Q: The target is a PaaI family thioesterase from a Chloroflexota bacterium. The structures and binding effects discussed here are all computed estimates, and only experiments could confirm them.
Target sequence: MSEPDLETRLAFVREFAQTSPYYKSMGMTLAEVGDGHAVLRLEIQAQHLNADGILHGGVLPAIADGAMGNALRTIRGEGSQVFTAEVNLQFLRPVTGGTLLADGRVVQSGRRLSFAEAEIRDEASGKVYARATGVFIIEAK
Starting binder: QTLAAQLVEIFDLADDDEDFEADLKKVVEAYRVYYRYEAAIEAAKEREDYGEDSEEGAEALLKIAEEAKEESEELLKKLRKKVERKKKKKQ

Backbone model:
């Protein structure tokens, strides 16, 4: 009858993130979720650094992709699968530590194709480390 | 209607598993070019707000933005032509 309401979709996204083995291993948690919007949080620790003690270059794309994908899941709900087609990321500033917030938002979502964007910043200072765009394919389950 | 909205709409209308990869490549390219347009506009606004560069610098950025927009619109046109061709074949 009626489509799942927003609160049902948000509850799905919270559970999806909370039960993710990948998020657990990476240390990513869902800090905020709303209509077309999701923020992932990651406290930088030793496992995120390369051998020289610098943040591994793959960390920012990973959290950006997660934020954008979860933003789309708030719109599409449990009945859809979200597949990444492209993540384009601009590394703007070096990361020196602290906690990352990846702020993902849906730009446009159609039946099969969706666009989203994300901004990765320092939680404490608000300094922007990177910006990303993403192209996603949506499939019904 | 934004370019992003137009790309989503036309991709939905094209909806053809046979050409999925080719259609997706066009959409990805068009969206990447569109992102370049948005970035150039933002950069031009930043220069104007701070007064750091000459009017010539801001004009150069706006020209880059217009070229990117035109390029992305051309990619959209290719997708639209494909949709029209497919409609004829299915009739």
């Amino acid at each position: 009858m009626s489509e799942p309401d927003l609160e049902t979709r948000l509850a799905f996204v919270r559970e999806f993130a909370q039960t993710s083995p990948y998020y657990k291993s990476m240390g990513m948690t869902l800090a905020e979720v709303g209509d077309g919007h999701a923020v992932l949080r990651l406290e930088i620790q030793a496992q995120h650094l390369n051998a020289d003690g610098i943040l591994h270059g793959g960390v920012l794309p990973a959290i950006a992709d997660g934020a954008m994908g979860n933003a789309l899941r708030t719109i599409r709900g449990e009945g859809s699968q979200v597949f990444t087609a492209e993540v384009n990321l601009q590394f703007l500033r070096p990361v020196t530590g602290g906690t990352l917030l990846a702020d993902g938002r849906v730009v446009q979502s159609g039946r099969r194709l969706s666009f989203a964007e994300a901004e990765i910043r320092d939680e404490a200072s608000g300094k922007v480390y990177a910006r990303a765009t993403g192209v996603f394919i949506i499939e019904a389950k | 209607q934004t370019l992003a909205a137009q790309l989503v709409e036309i991709f939905d209308l094209a909806d053809d598993d046979e050409d999925f990869e080719a259609d997706l490549k066009k959409v990805v390219e068009a969206y990447r070019v569109y992102y370049r347009y948005e970035a150039a506009i933002e950069a031009a606004k930043e220069r104007e707000d701070y007064g750091e560069d000459s009017e010539e610098g801001a004009e150069a950025l706006l020209k880059i933005a217009e070229e990117a927009k035109e390029e992305s619109e051309e990619l959209l046109k290719k997708l639209r032509k494909k949709v029209e061709r497919k409609k004829k074949k299915k009739q």
Round one changes the starting binder at one position. True or false: A44E would cost it some of its binding to the target.

A: False; predicted binding is retained, at about the same level. Ala44 sits on the binder's helix 2 and has no steady contact with the target, and neither does Glu44. A new charge that meets nothing on the target probably has little to act on. The starting design stays the incumbent.

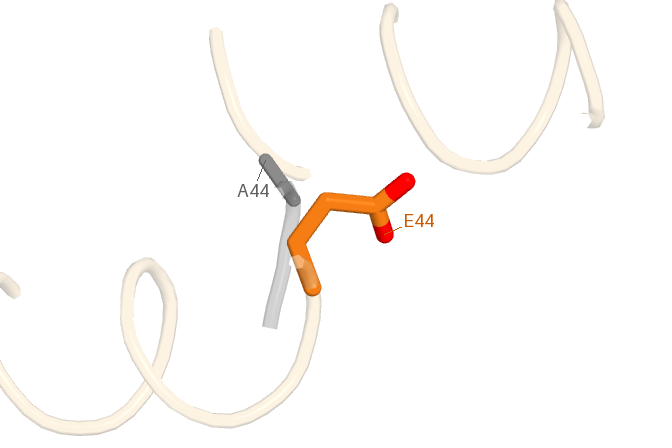
Close-up of A44E, with the old side chain in gray and the new one in orange; target residues are colored blue, but none is close enough to be drawn. These views use one predicted model apiece and draw its polar contacts as dashes; the text counts only contacts that most of the models share.

Q: Round two makes three substitutions on helix 2: V27Y, V28G and Y31W. Do they raise, lower or preserve binding to the target?

A: They lower it, by prediction. In the incumbent, the binder's Val27 rests on the target's Leu113 and Phe115, Val28 on Glu86 and Val135, and Tyr31 on Phe115 and Thr133. With all three replaced, the model finds no placement it can trust, so there are no new contacts to compare. Two larger aromatics and a glycine with no side chain probably fill this surface poorly, though the trio can't show which change matters most. The incumbent is unchanged.

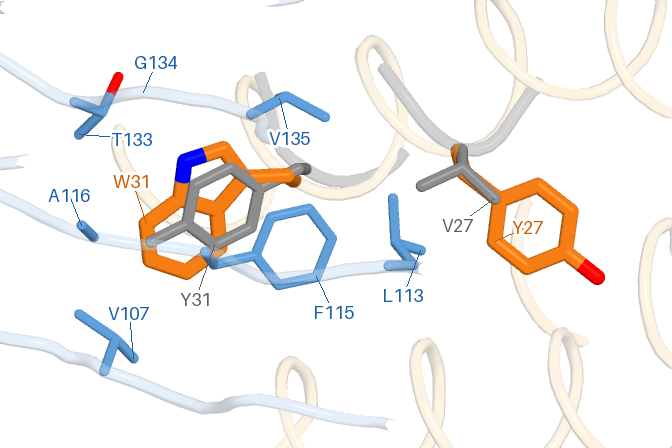
Close-up of Y31W and V27Y, with target residues including Leu113, Phe115, Thr133 and Val135.

Q: Round three combines T2S, in the loop before helix 1, with A4P on helix 1 and Y31F on helix 2. Tell me what they do to affinity for the target.

A: They leave it about unchanged, by prediction. Ser2 grazes the target's Gln108 just as Thr2 does. Pro4 keeps Ala4's contact with Phe115 and adds one with Val107. Phe31 still lies against Phe115 and Thr133, as Tyr31 does, so the ring probably matters more here than the hydroxyl. The starting design remains the incumbent, and none of the three is carried forward.

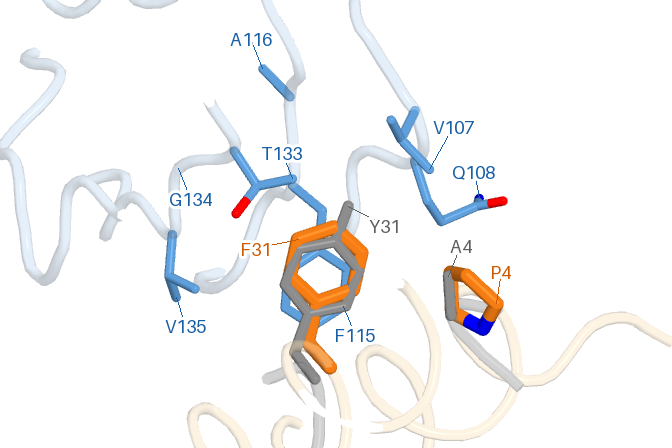
Close-up of Y31F and A4P, with target residues including Val107, Gln108, Phe115 and Thr133.

Q: Round four brings A4P back, now with D15G in the loop after helix 1 and R32M on helix 2. How would binding to the target shift if the binder took on all three?

A: It would probably strengthen. Pro4 again touches both Val107 and Phe115. Asp15's salt bridges with the target's Arg111 and Arg112 give way to a hydrogen bond from Gly15's backbone to Arg112. Arg32 loses its salt bridge with Glu86, while Met32 lies against Glu86 and Val135, a nonpolar neighbor that probably suits it.

The whole pose also shifts. The binder's Glu21 gains a salt bridge with Arg112 and Tyr35 a hydrogen bond to Glu117, while Asp17 and Phe20 lose their contacts with Arg112. The gain therefore belongs to the set, not to any one member. All three are carried forward in a new incumbent.

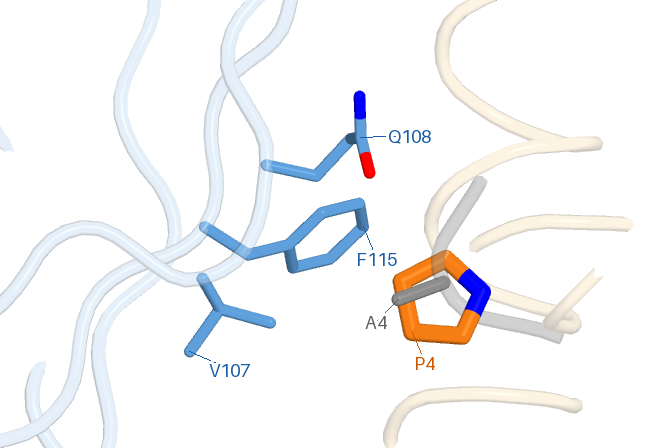
Close-up of A4P, with the target's Val107, Gln108 and Phe115.

Q: Round five is a single substitution on helix 1. True or false: L7V would cost the new incumbent some of its binding.

A: True; much of the binding is lost, by prediction. Leu7 rests on the target's Phe115, and with Val7 the model no longer settles on a dependable pose. Valine is the smaller side chain and probably covers less of that aromatic ring. As the only change, L7V accounts for the whole drop. The incumbent keeps Leu7.

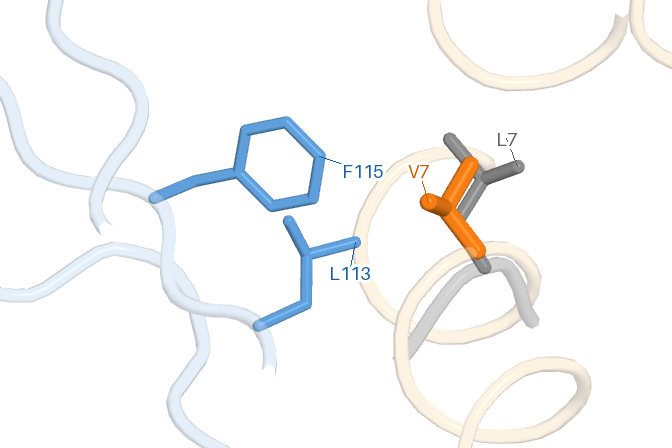
Close-up of L7V, with the variant laid onto the earlier design's pose beside the target's Leu113 and Phe115.

Q: Round six makes three substitutions along helix 2: Y31F, Y35F and R36K. Do they raise, lower or preserve binding to the target?

A: They lower it, by prediction. Phe31 keeps Tyr31's contact with Phe115. Phe35 still lies against the target's Thr133 and reaches Val107 and Phe115, but it has no hydroxyl and loses Tyr35's hydrogen bond to Glu117. Lys36 stays against Asn88 without Arg36's salt bridge to Glu86. The lost polar contacts may explain the drop, but the trio doesn't separate them. The incumbent stands.

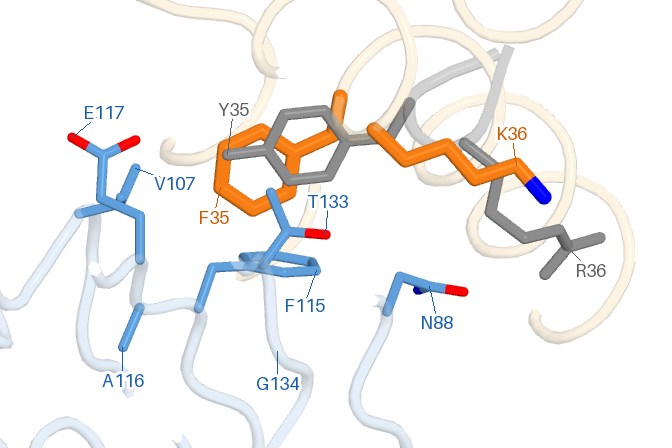
Close-up of Y35F and R36K, with target residues including Asn88, Phe115, Glu117 and Thr133.

Q: Round seven tries P4F on helix 1 with Y31L and R36K on helix 2. Tell me what they do to affinity for the target.

A: They lower it sharply, by prediction. The incumbent's Pro4 touches Val107 and Phe115, Tyr31 lies on Phe115, and Arg36 pairs with Glu86 beside Asn88. The variant has no reliable modelled pose, so the fate of those contacts is unknown. Leu31 lacks an aromatic ring to set against Phe115, which may contribute, but the bulkier Phe4 could matter as much. The incumbent stays.

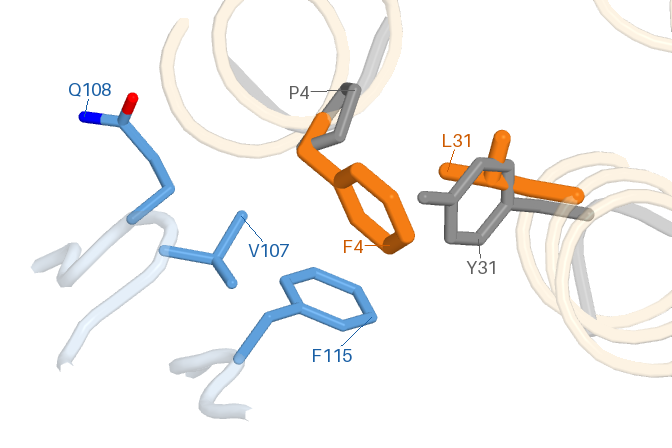
Close-up of P4F and Y31L, with the target's Val107, Gln108 and Phe115.

Q: Round eight keeps to helix 2, with Y31F, R36K and A40K. How would binding to the target shift?

A: It would probably strengthen. Phe31 holds its place on Phe115. Lys36 gives up the salt bridge with Glu86 and only grazes Asn88, and Lys40 skims Gln90 much as Ala40 does. Elsewhere, the binder's Asp16 gains a salt bridge with Arg112 and Glu46 reaches Leu92, while Glu21 loses its pairing with Arg112.

Round six also has Y31F and R36K, but with Y35F in place of A40K, and it fares worse. The contrast therefore lies in Y35F, A40K or both. All three substitutions are carried forward in a new incumbent.

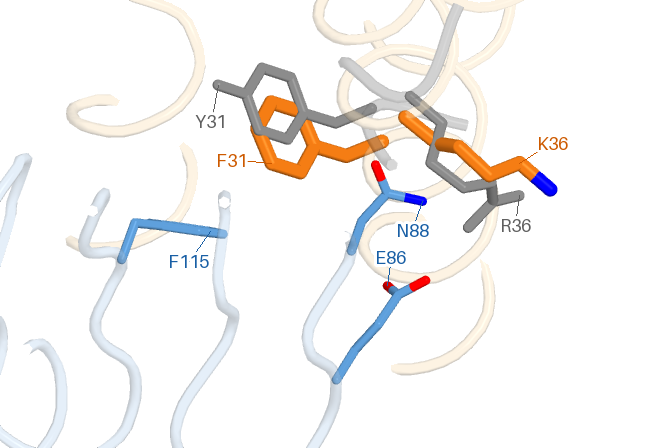
Close-up of R36K and Y31F, with the target's Glu86, Asn88 and Phe115.

Q: Round nine changes E38D and K45Y on helix 2 and L61H on helix 3. True or false: together they would cost the binder some of its binding.

A: False; it gains binding, by prediction. None of the three positions has a steady contact with the target before or after the change, so the contacts don't explain the gain, and nothing here separates the three. All of them join the incumbent.

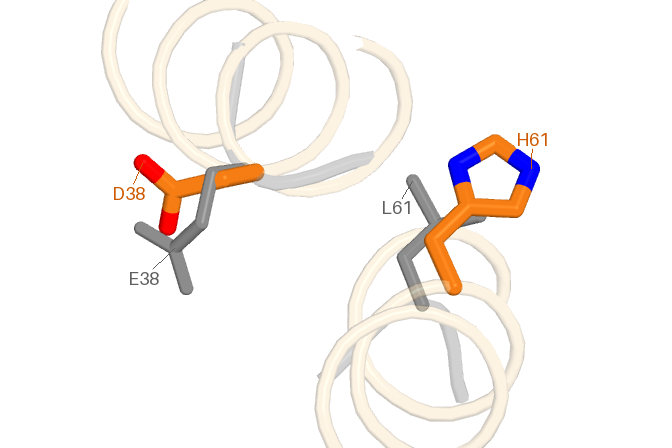
Close-up of E38D and L61H, with no target residue close enough to be drawn.

Q: Round ten combines D16N, in the loop after helix 1, with M32Q and Y35F on helix 2. Do they raise, lower or preserve binding to the target?

A: They lower it sharply, by prediction. Asp16 forms salt bridges with the target's Arg111 and Arg112; Asn16, with no charge, keeps only a hydrogen bond and packing at Arg112. Gln32 gains a hydrogen bond to Glu86, while Phe35 again loses the one to Glu117. Losing a negative charge opposite two arginines probably hurts, but the three effects are entangled. The incumbent is unchanged.

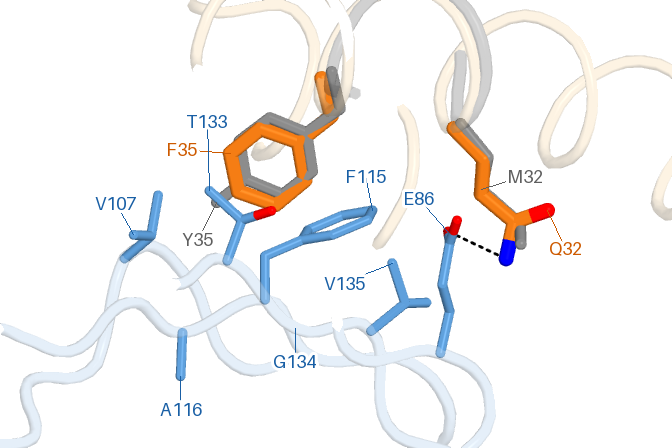
Close-up of Y35F and M32Q, with target residues including Glu86, Phe115, Thr133 and Val135.

Q: Round eleven takes A5E on helix 1, K40H on helix 2 and R47Q in the loop after it. Tell me what they do to affinity for the target.

A: They lower it sharply, by prediction. Ala5 rests on Gln108 and Lys40 skims Gln90. Arg47 does more: it hydrogen-bonds to Gln90 and to the backbone of Phe91, and it lies against Leu92. The variant yields no trustworthy pose. Glutamine is shorter than arginine and may not reach all of those partners, though A5E or K40H could be equally to blame. The incumbent holds.

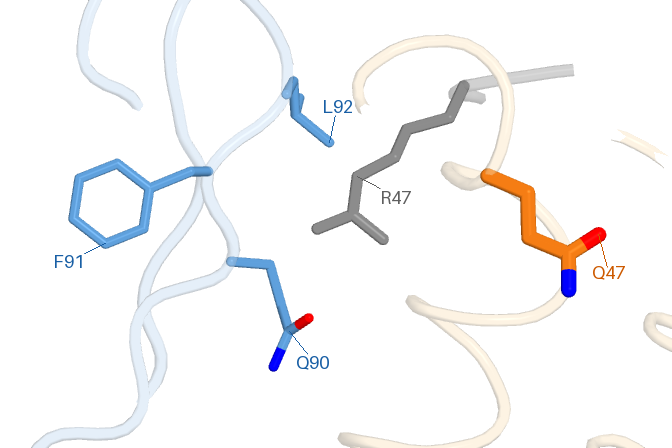
Close-up of R47Q, with the variant laid onto the earlier design's pose beside the target's Gln90, Phe91 and Leu92.

Q: Round twelve has F11M on helix 1, with K40P and E46K on helix 2. How would binding to the target shift?

A: It would likely weaken by a large margin. Phe11 lies against the target's Arg112 and Leu113, and Glu46 touches Leu92 while pairing with Arg93 and Arg131. No firm pose emerges for the variant. Lys46 puts a positive charge near two arginines, which probably repel it, but the other two changes may share the blame. The incumbent stays.

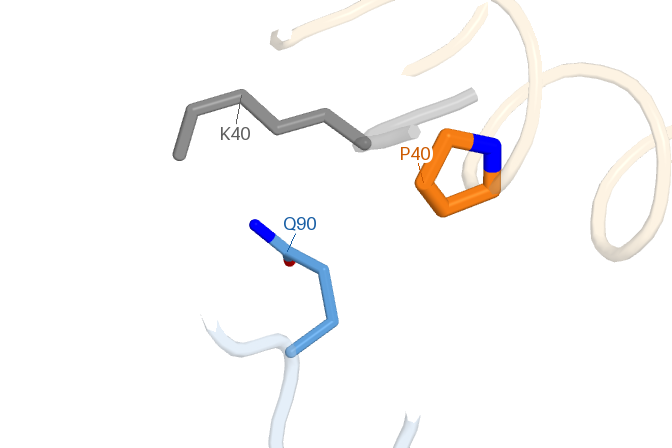
Close-up of K40P, with the variant laid onto the earlier design's pose beside the target's Gln90.

Q: Round thirteen is a lone substitution on helix 1. True or false: V8Y would cost the binder some of its binding.

A: True; much of the binding is lost, by prediction. Val8 nestles against the target's Gln108, Ser109, Gly110 and Phe115. Tyr8 leaves the model without a dependable pose, probably because so large a side chain doesn't fit where valine does. No other change is involved, so the loss belongs to V8Y. The incumbent keeps Val8.

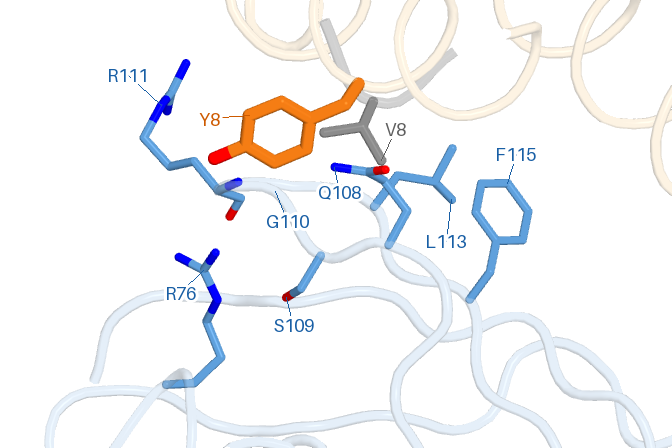
Close-up of V8Y, with the variant laid onto the earlier design's pose and target residues including Gln108, Ser109, Gly110 and Phe115.

Q: Round fourteen pairs A5S and D12N on helix 1 with F31R on helix 2. Do they raise, lower or preserve binding to the target?

A: They lower it sharply, by prediction. Ala5 sits on Gln108. Asp12 lies along Gly110 and Arg111, and its side chain hydrogen-bonds to the backbone of Arg111 and Arg112. Phe31 covers Phe115. The variant's pose is too uncertain to compare. Arg31 sets a charge against an aromatic ring that had a nonpolar partner, a likely problem but not an isolated one. The incumbent is unchanged.

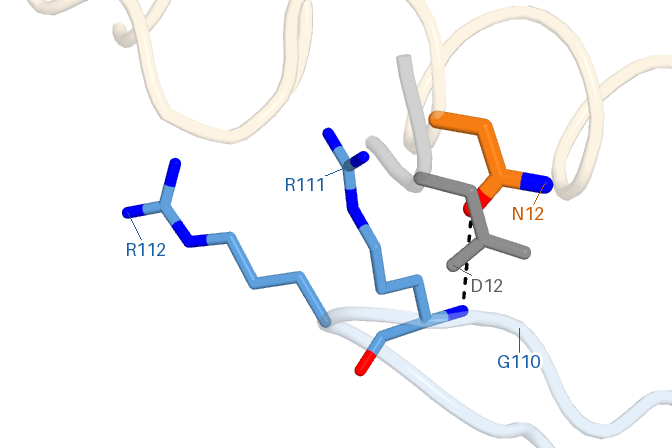
Close-up of D12N, with the target's Gly110, Arg111 and Arg112.

Q: Round fifteen takes L7R on helix 1, with F31L and A39Q on helix 2. Tell me what they do to affinity for the target.

A: They lower it sharply, by prediction. Leu7 and Phe31 both rest on Phe115, and Ala39 grazes Asn88, Gln90 and Thr133. Again no pose can be relied on. Arg7 brings a charge to a nonpolar contact, and round five already shows position 7 to be sensitive, but F31L and A39Q may add to the loss. The incumbent stands.

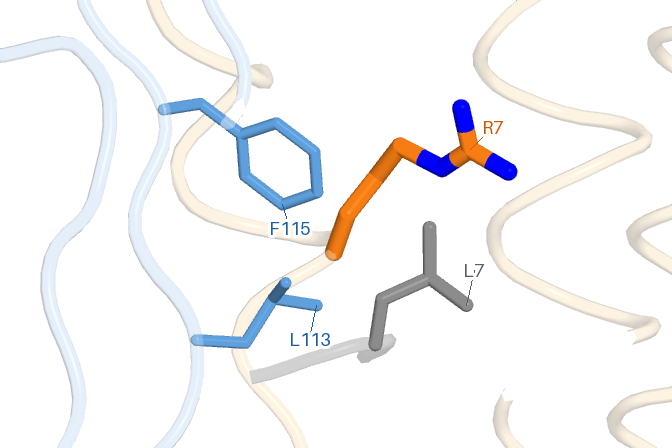
Close-up of L7R, with the variant laid onto the earlier design's pose beside the target's Leu113 and Phe115.

Q: Round sixteen is one substitution on helix 3, S72T. How would binding to the target shift?

A: It would probably strengthen. Neither Ser72 nor Thr72 has a steady contact with the target, so the interface offers no explanation. The gain does belong to S72T, the only change made. Thr72 enters the incumbent.

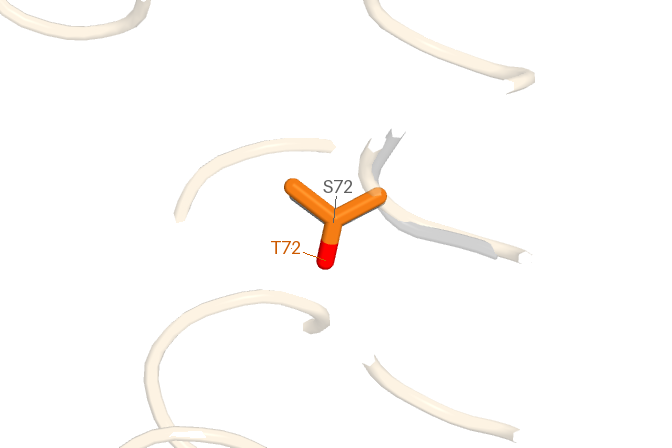
Close-up of S72T, with no target residue close enough to be drawn.

Q: Round seventeen has A5P and V8I on helix 1 and K36R on helix 2. True or false: together they would cost the binder some of its binding.

A: True; much of the binding is lost, by prediction. Pro5 only grazes Gln108, where Ala5 rests firmly. Ile8 keeps all of Val8's neighbors, and Arg36 stays on Asn88 while gaining a salt bridge with Glu86. Elsewhere, Pro4 loses Val107 and Val28 loses Leu113. Those losses look modest beside so large a drop, so the contacts explain it only in part. The incumbent stays.

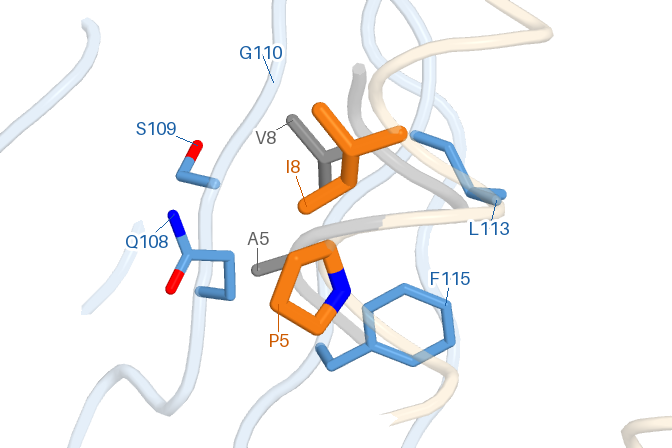
Close-up of V8I and A5P, with target residues including Gln108, Ser109, Gly110 and Phe115.

Q: Which design is the overall best?

A: The incumbent from round sixteen, predicted to bind far better than the starting design.
Final binder: QTLPAQLVEIFDLAGDDEDFEADLKKVVEAFMVYYKYDAKIEAAYEREDYGEDSEEGAEAHLKIAEEAKEETEELLKKLRKKVERKKKKKQ

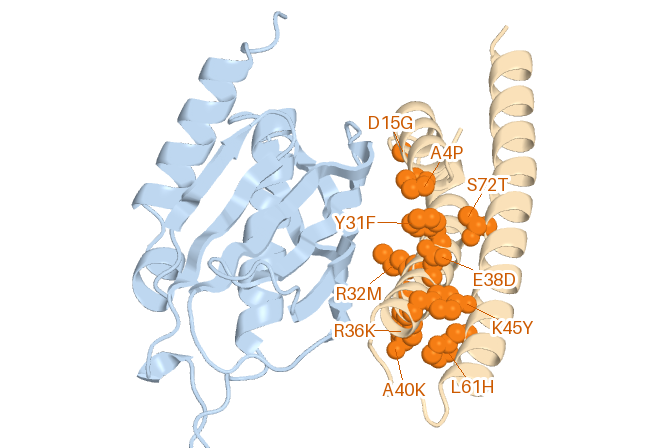
The whole final complex, with the target in pale blue, the binder in pale orange and the side chains that differ from the start as orange spheres.

Q: What, then, does this target want from a binder?

A: The predictions favor a nonpolar face centered on the target's Phe115. Leucine at position 7 and valine at position 8 have the clearest support, since L7V and V8Y each fail alone. Position 31 favors an aromatic ring: phenylalanine is carried forward, while every set with tryptophan, leucine or arginine there loses. Proline at 4 and methionine at 32 belong to a winning set.

Around Arg111 and Arg112, acidic side chains at 12 and 16 look worth keeping, though both were tested only in company. Not every acid is needed, as D15G is carried forward. Tyr35, which hydrogen-bonds to Glu117, also looks worth keeping, since both sets with Y35F lose. A salt bridge to Glu86 seems dispensable: the sets with R32M and R36K that give one up include winners.

At the far end of helix 2, the predictions favor Glu46 near Arg131 and Arg47 beside Phe91 and Leu92, with less certainty. Small Ala5 is also best left alone, as all three sets that change it fail.

What to avoid is bulk at position 8, charge or lost size at position 7, and a non-aromatic side chain at 31. Changes away from the interface can still help, as S72T does, but these contacts can't say why.